# Side-chain mutations in a minibinder against a BsuPI domain protein

An exposed β-strand poses a mixed chemical problem: a partner must satisfy its backbone hydrogen bonds, cover its nonpolar side chains and accommodate the charges around them. The site on this target, an intracellular proteinase inhibitor BsuPI domain-containing protein, was of that kind. All structures were modelled, so every effect on binding should be read as a prediction rather than a measurement.

Target sequence: MALVGTLDLLTNPDRVSFAFTVENDGDEPVTLSFRDARTADFVVLDGEDERWRWSDEKVFAQMLRSTELVPGDAVTYDGEWSEPEPGTYTAVAILEAEELDCEARAAFSV

Starting minibinder, 87 residues: GPNYLPALRLDLKNRTARLRVFDPADRLRYDFRADRVEISRTTLILFFDGFILEFPIEHRGDDVIVYADGKLRPFGVTDEIITLVRR

Backbone model:
């Protein structure tokens, strides 16, 4: 069972857009189970310091939802950082599924 | 009977919201974005393009208890309570 994440960014002076794609690169179906409406998160790091987190200042409905990802299928989650502070950073995208881990990282500057 | 799942997200900083509703087969049936959100100690108001939803609420620490009051039944949602949590 192998989930593979990729993180694509589009940077502008007034906004950074994130697209996190989670693909089932394995041979068997994978069930992604979520306890609430937060399915992915995005973090911007300045070195080791967390500068920004997409989920901050947000609340999400509690609900149980499952999604099946058959071999070769992928799902994409989106986020955005409005009015970013100029600098050089690492973006981290995080799948918030239960019992399964998937992350992707990308360096960027704004 | 079958109940549609109301994935509600509030962005408290930007005062926006997204309401997605999934059927029991996990298919997206509705995807609404509110560009304006008003929230008080007792009331949550979501301003969508072309309609407004107003709910009674309670604050319990960082959680918000939303009383649907039947207002989501047109979208297939029969839940009376939606609990909003911070993660």
């Amino acid at each position: 069972m192998a989930l593979v994440g990729t993180l694509d960014l589009l940077t502008n002076p007034d906004r950074v857009s994130f697209a996190f794609t989670v693909e089932n690169d394995g041979d068997e179906p994978v069930t992604l189970s979520f306890r609430d409406a937060r399915t992915a998160d995005f973090v911007v790091l300045d070195g080791e310091d967390e500068r920004w987190r997409w989920s901050d200042e947000k609340v999400f409905a509690q609900m149980l939802r499952s999604t099946e990802l058959v071999p070769g299928d992928a799902v994409t989650y989106d986020g955005e950082w409005s009015e970013p502070e100029p600098g050089t950073y690492t973006a981290v995208a995080i799948l918030e599924a239960e019992e399964l881990d998937c992350e992707a990282r990308a360096a960027f500057s704004v | 009977g079958p109940n549609y799942l109301p994935a509600l997200r509030l962005d408290l900083k930007n005062r926006t919201a997204r309401l997605r509703v999934f059927d029991p087969a996990d298919r997206l049936r509705y995807d609404f974005r509110a560009d304006r959100v008003e929230i008080s100690r007792t009331t949550l108001i979501l301003f969508f393009d072309g309609f407004i939803l107003e709910f009674p609420i309670e604050h319990r620490g960082d959680d918000v208890i939303v009383y649907a009051d039947g207002k989501l039944r047109p979208f297939g949602v029969t839940d009376e309570i939606i609990t909003l949590v911070r993660r």

Binder strands 1 and 7 and an adjoining loop formed backbone hydrogen bonds with the target segment from E57 to Q62. Each mutant was made from, and compared with, the baseline, meaning the best design up to that point. All mutations were in the binder.

## R86E

R86, in the loop after strand 7, only grazed target D56, E57, K58 and V59. Carrying R86E, the binder was predicted to be far weaker than the baseline, and the mutation was dropped. No reliable bound pose emerged. Glutamate may have been repelled by the acidic target residues D56 and E57.

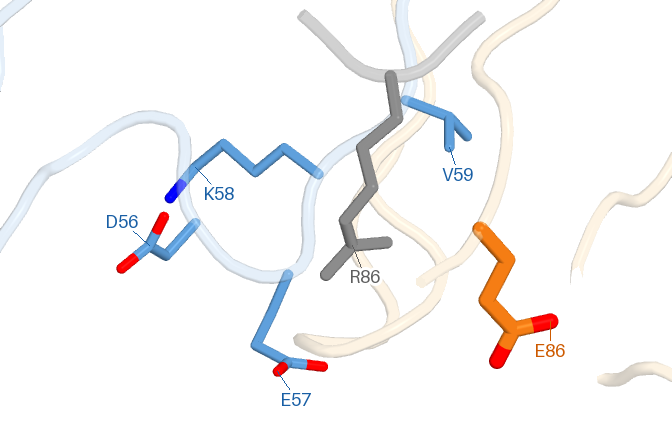
R86E overlaid on the earlier pose, with the old side chain gray, the new one orange and target D56, E57, K58 and V59 blue. These views use one predicted model apiece and draw its polar contacts as dashes; the description keeps to bonds found in a majority of the models.

## D62E

Binder loop residue D62 made marginal contact with target V59. Were the binder to take on D62E, the computed result would be a large loss of binding, so aspartate stayed. The mutant could not be placed with confidence, and the contacts did not explain why one extra methylene mattered so much.

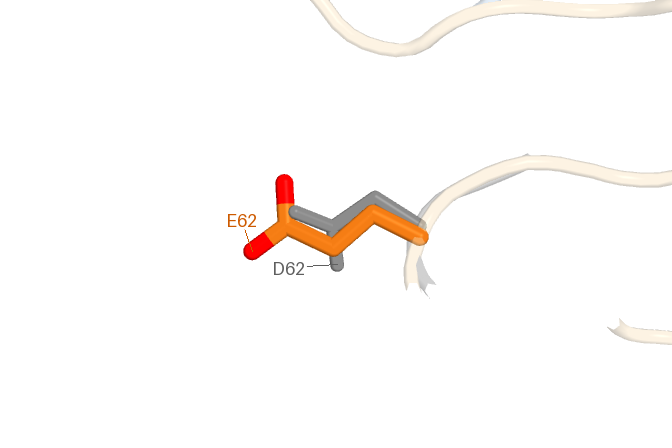
D62E overlaid on the earlier pose, with no target residue near enough to draw.

## L84A

L84, on strand 7, packed against target V59, F60 and A61. According to the prediction, the L84A mutant bound far worse than the baseline, and it was discarded. Its position on the target was uncertain. Alanine was probably too small to cover this hydrophobic patch.

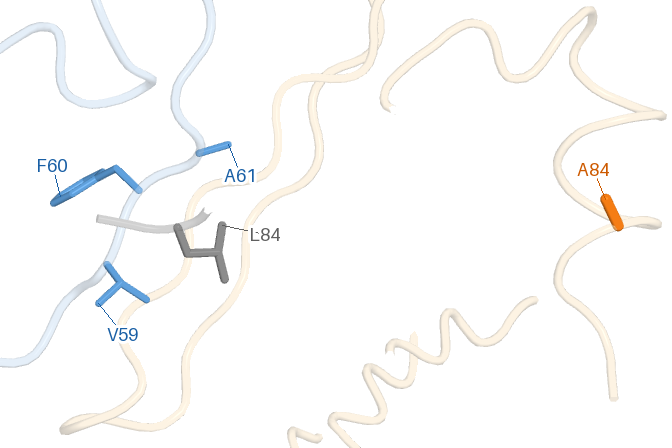
L84A overlaid on the earlier pose beside target V59, F60 and A61.

## L84E

The same leucine, lying against target V59, F60 and A61, was changed to glutamate. L84E amounted to a severe downgrade in predicted binding, and leucine was retained. No dependable complex was obtained, plausibly because a carboxylate would give up water on this nonpolar surface without gaining a partner.

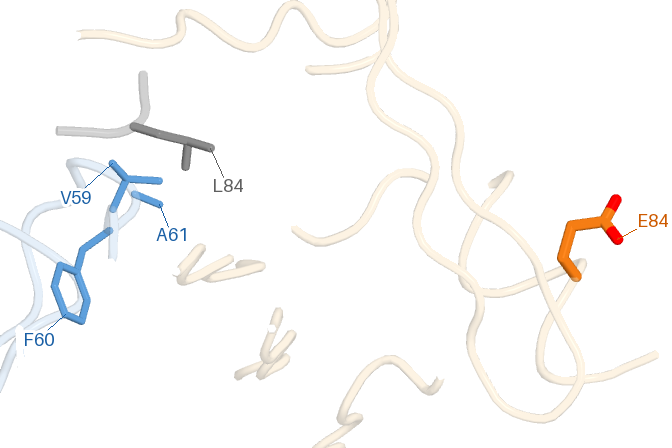
L84E on the earlier pose, with target V59, F60 and A61.

## K13S, F22Y and V85L

Loop residue K13 rested on target E57, and F22 of strand 2 on target R65. V85 of strand 7 shared a backbone hydrogen bond with target F60 and touched target Q62. Under K13S, F22Y and V85L, modelled affinity fell sharply, and the baseline stood. The mutant had no well-defined pose, and the loss could not be assigned to any one mutation.

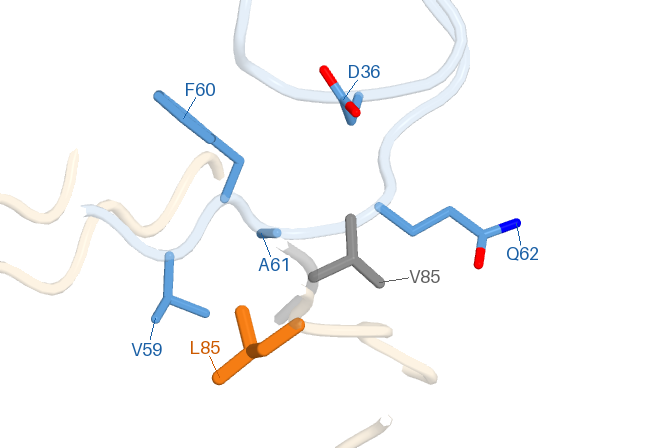
V85L with target D36, V59, F60, A61 and Q62.

## L10I

L10, on strand 1, met target V59 through both a backbone hydrogen bond and packing. Carrying L10I, the binder was predicted to be stronger, and it became the baseline.

I10 kept both interactions. Elsewhere, binder A7 gained contact with target M63, binder R9 reached target K58, and binder R18 formed a salt bridge with target D78. Isoleucine favors strand conformations and may have settled strand 1 in a way that helped these contacts form.

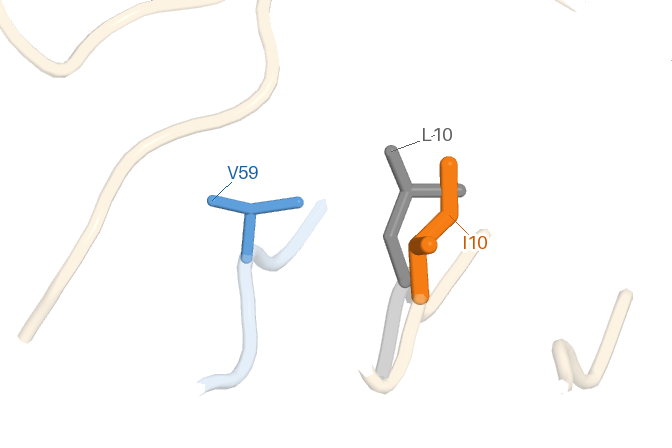
L10I beside target V59.

## R9V, F22Q and V85W

R9 of strand 1 lay against target W54, K58 and F60, while F22 touched target R65 and V85 engaged target F60 and Q62. Were the binder to take on R9V, F22Q and V85W, a large loss of binding would be expected, and none was kept. The binding mode was unresolved. Reduced packing at binder positions 9 and 22, or crowding by tryptophan, could have contributed.

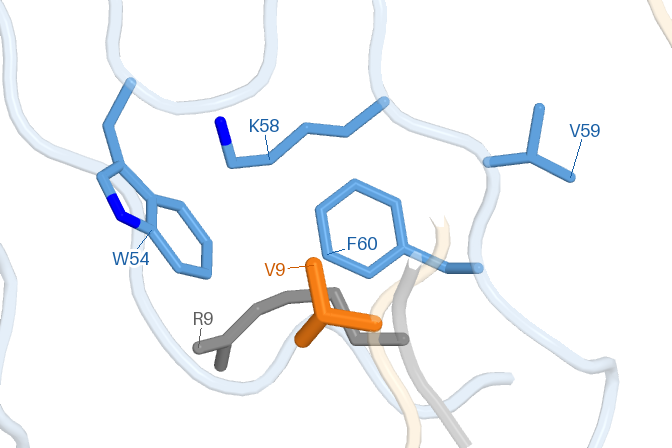
R9V with target W54, K58, V59 and F60.

## F22H, D26A and V85I

Loop residue D26 packed against target R65 and T67, forming a salt bridge with the first and a hydrogen bond with the second. F22 also touched target R65, and V85 met target F60 and Q62. According to the prediction, the mutant with F22H, D26A and V85I bound far worse than the baseline, and it was set aside. No trustworthy pose was found. Alanine could not supply the polar contacts of D26, although its share of the loss was not isolated.

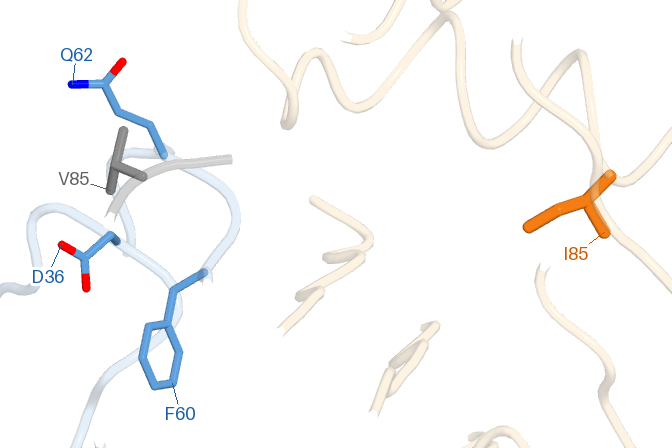
V85I overlaid on the earlier pose near target D36, F60 and Q62.

## I10V

I10 hydrogen-bonded to the backbone of target V59 and packed against that residue. I10V represented a major downgrade in computed binding, so isoleucine remained. The mutant lacked a reliable pose. Losing a methyl group may have loosened the packing, at least in this sequence background.

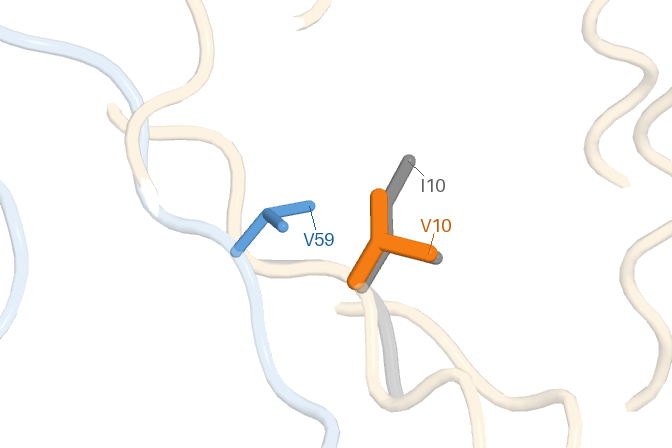
I10V beside target V59.

## R9E

R9 lay across target W54, K58 and F60. Under R9E, predicted affinity went up, and the mutant became the baseline. E9 still packed against target W54 and F60 but no longer against K58, and it formed no salt bridge. The likely benefit was removal of a positive charge beside the target lysine, with enough side chain left to cover the aromatic rings.

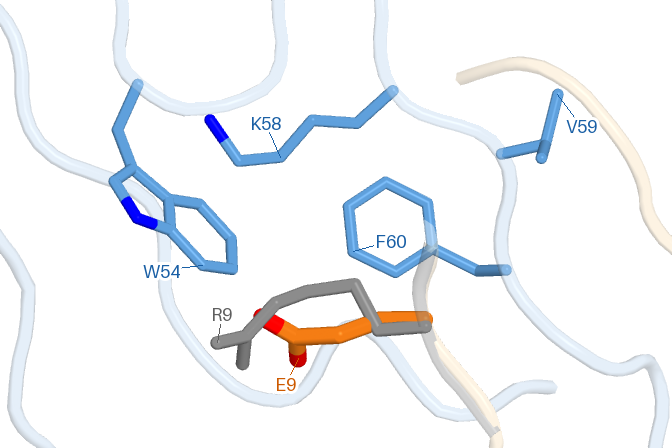
R9E with target W54, K58, V59 and F60.

## E9F, D26S and L84F

E9 touched target W54 and F60, D26 held target R65 and T67, and L84 covered target V59 through A61. Carrying E9F, D26S and L84F, the binder was expected to be far weaker than the baseline, and the set was rejected. Its placement was uncertain. Serine could not preserve the salt bridge, and either new ring might have fitted poorly, but these effects were not separated.

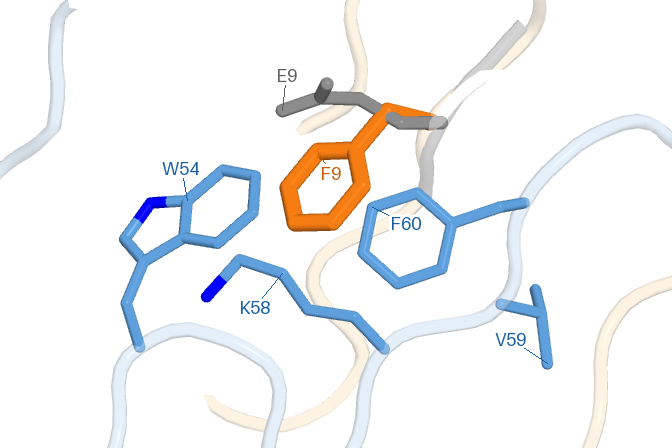
E9F on the earlier pose, with target W54, K58, V59 and F60.

## I10V, F22Y and D49P

I10 paired with target V59, F22 leaned on target R65, and loop residue D49 had no persistent target contact. Were the binder to take on I10V, F22Y and D49P, the predicted result would be improved binding. All three entered the baseline.

V10 and Y22 kept their predecessors' contacts, and P49 made no lasting ones, so the contacts did not explain the gain. Because I10V alone had fared badly, F22Y, D49P or both apparently changed how well valine was tolerated. Proline might have stiffened its loop, or tyrosine might have better suited the target arginine. Neither was tested alone, and F22Y had also appeared in an unfavorable combination.

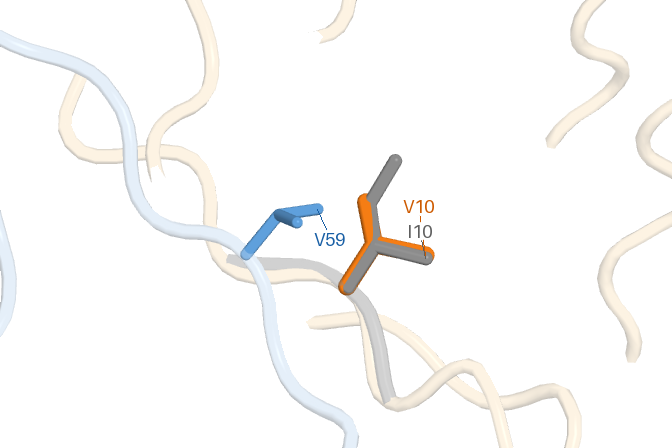
I10V with target V59.

## V10D, R18M and I82N

V10 engaged target V59, R18 of strand 2 formed a salt bridge with target D78, and I82 of strand 7 rested on target A61. According to the prediction, the mutant with V10D, R18M and I82N bound far worse, leaving the baseline unchanged. No convincing complex emerged. Two nonpolar contact residues had become polar and a pairing charge was gone, any of which could have been responsible.

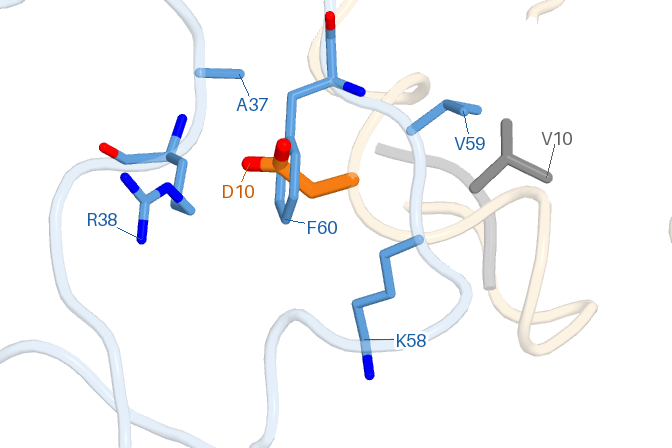
V10D overlaid on the earlier pose among target A37, R38, K58, V59 and F60.

## R86M

In this baseline, R86 brushed target E57, K58 and V59. R86M was roughly neutral for predicted binding and was not carried forward. M86 packed against target V59, as did binder L12. These added nonpolar contacts may only have offset the loss of a positive charge near target E57.

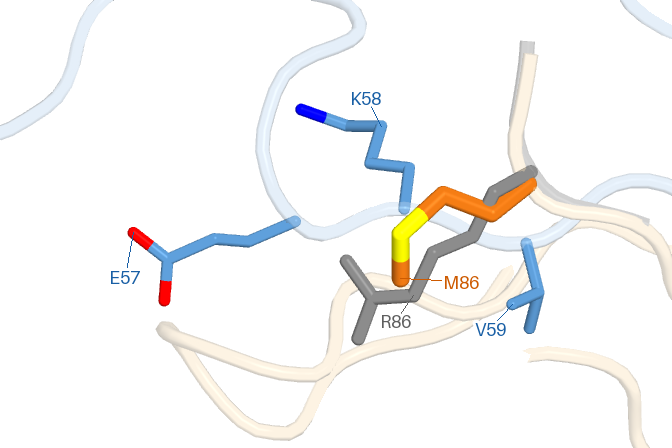
R86M with target E57, K58 and V59.

## V10W, D11Y and L84W

V10 and L84 both touched target V59, with L84 extending over target F60 and A61. D11 of strand 1 packed against target K58 and formed a salt bridge with it. Under V10W, D11Y and L84W, computed affinity dropped steeply, and the mutations were discarded. No pose could be assigned reliably. The large rings may have obstructed strand pairing, and tyrosine could not replace the aspartate's charge.

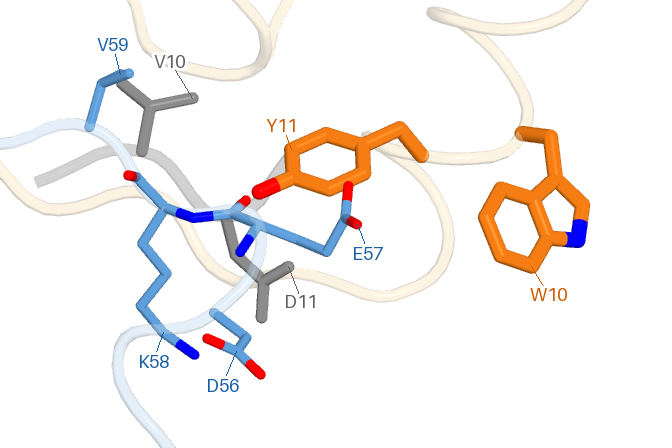
D11Y and V10W on the earlier pose, with target D56, E57, K58 and V59.

## R86V

R86, in light contact with target E57, K58 and V59, was replaced by valine. Carrying R86V, the binder was predicted to be far weaker than the baseline, so arginine stayed. The bound arrangement was undetermined. Together with the glutamate and methionine mutants, this suggested that the position preferred a long, flexible side chain without negative charge.

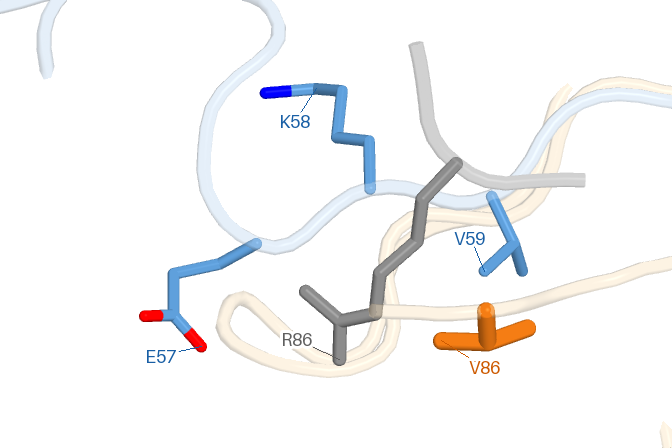
R86V overlaid on the earlier pose near target E57, K58 and V59.

## N14E

N14, in the loop after strand 1, scarcely reached target S82. Were the binder to take on N14E, essentially no change in binding would be expected, and the baseline was kept. E14 made the same glancing contact, which suggested that the position was too peripheral for the added charge to matter.

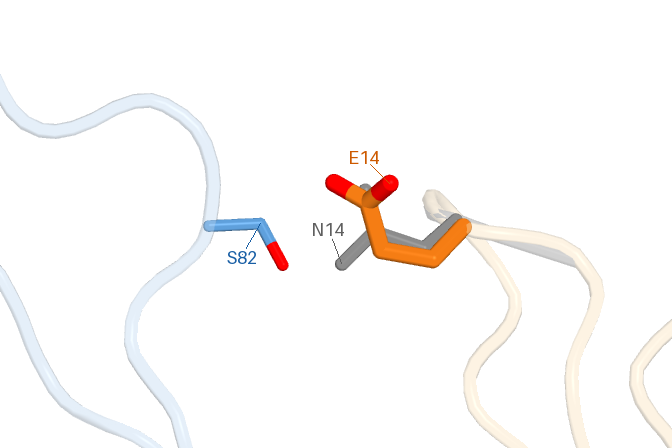
N14E beside target S82.

## R18A

R18 formed a salt bridge with target D78. According to the prediction, the R18A mutant bound worse than the baseline, and it was not adopted. A18 had no stable target contact, and a salt bridge from binder R33, on strand 3, to target D78 also disappeared. The two arginines may have worked together to hold this part of the binder against the target.

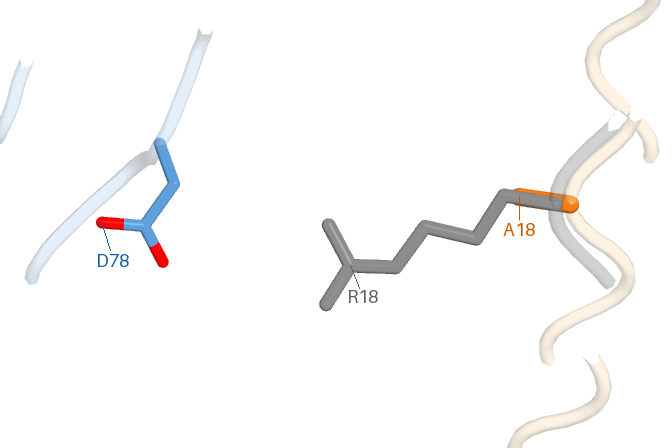
R18A beside target D78.

## The design with R9E, L10V, F22Y and D49P

The best design overall carried R9E, L10V (by way of isoleucine), F22Y and D49P. It was predicted to bind far better than the starting design, and its interface was modelled with confidence.

Final sequence: GPNYLPALEVDLKNRTARLRVYDPADRLRYDFRADRVEISRTTLILFFPGFILEFPIEHRGDDVIVYADGKLRPFGVTDEIITLVRR

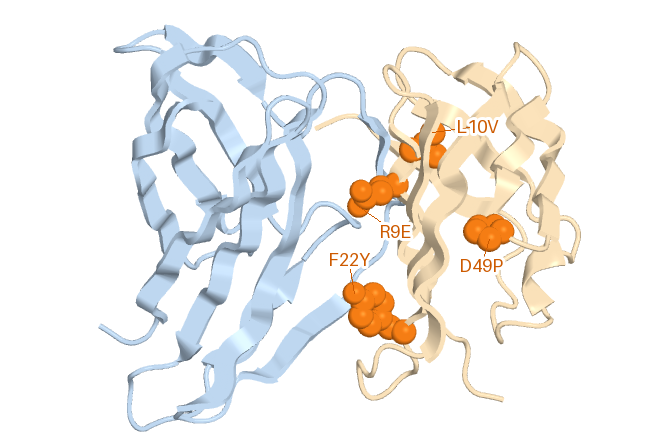
The final complex, with the target pale blue, the binder pale orange and side chains that differ from the start as orange spheres.

## What the predictions favored

The predictions favored a binder that paired with the target backbone from E57 to Q62 through L8, V10, L12, T83 and V85. Medium-sized aliphatic side chains at binder positions 10, 82 and 84 covered target V59 through A61. Leucine suited position 84. At position 10, isoleucine outperformed leucine, whereas valine was favored only alongside Y22 and P49.

Around this core, the favored charges complemented the target. Glutamate was preferred to arginine at binder position 9, over target W54 and F60 and near K58. Binder D11 paired with target K58, binder D26 and aromatic Y22 met target R65, binder R18 and R33 engaged target D78, and binder R87 paired with target D36. Of these salt bridges, only that of R18 was probed by mutating its binder residue alone.

The predictions argued against alanine or glutamate at binder position 84, glutamate or valine at 86, glutamate at 62 and alanine at 18. Combinations that put bulky aromatic or polar residues into the aliphatic core, or removed D26, also fared poorly, although their individual effects remained unresolved.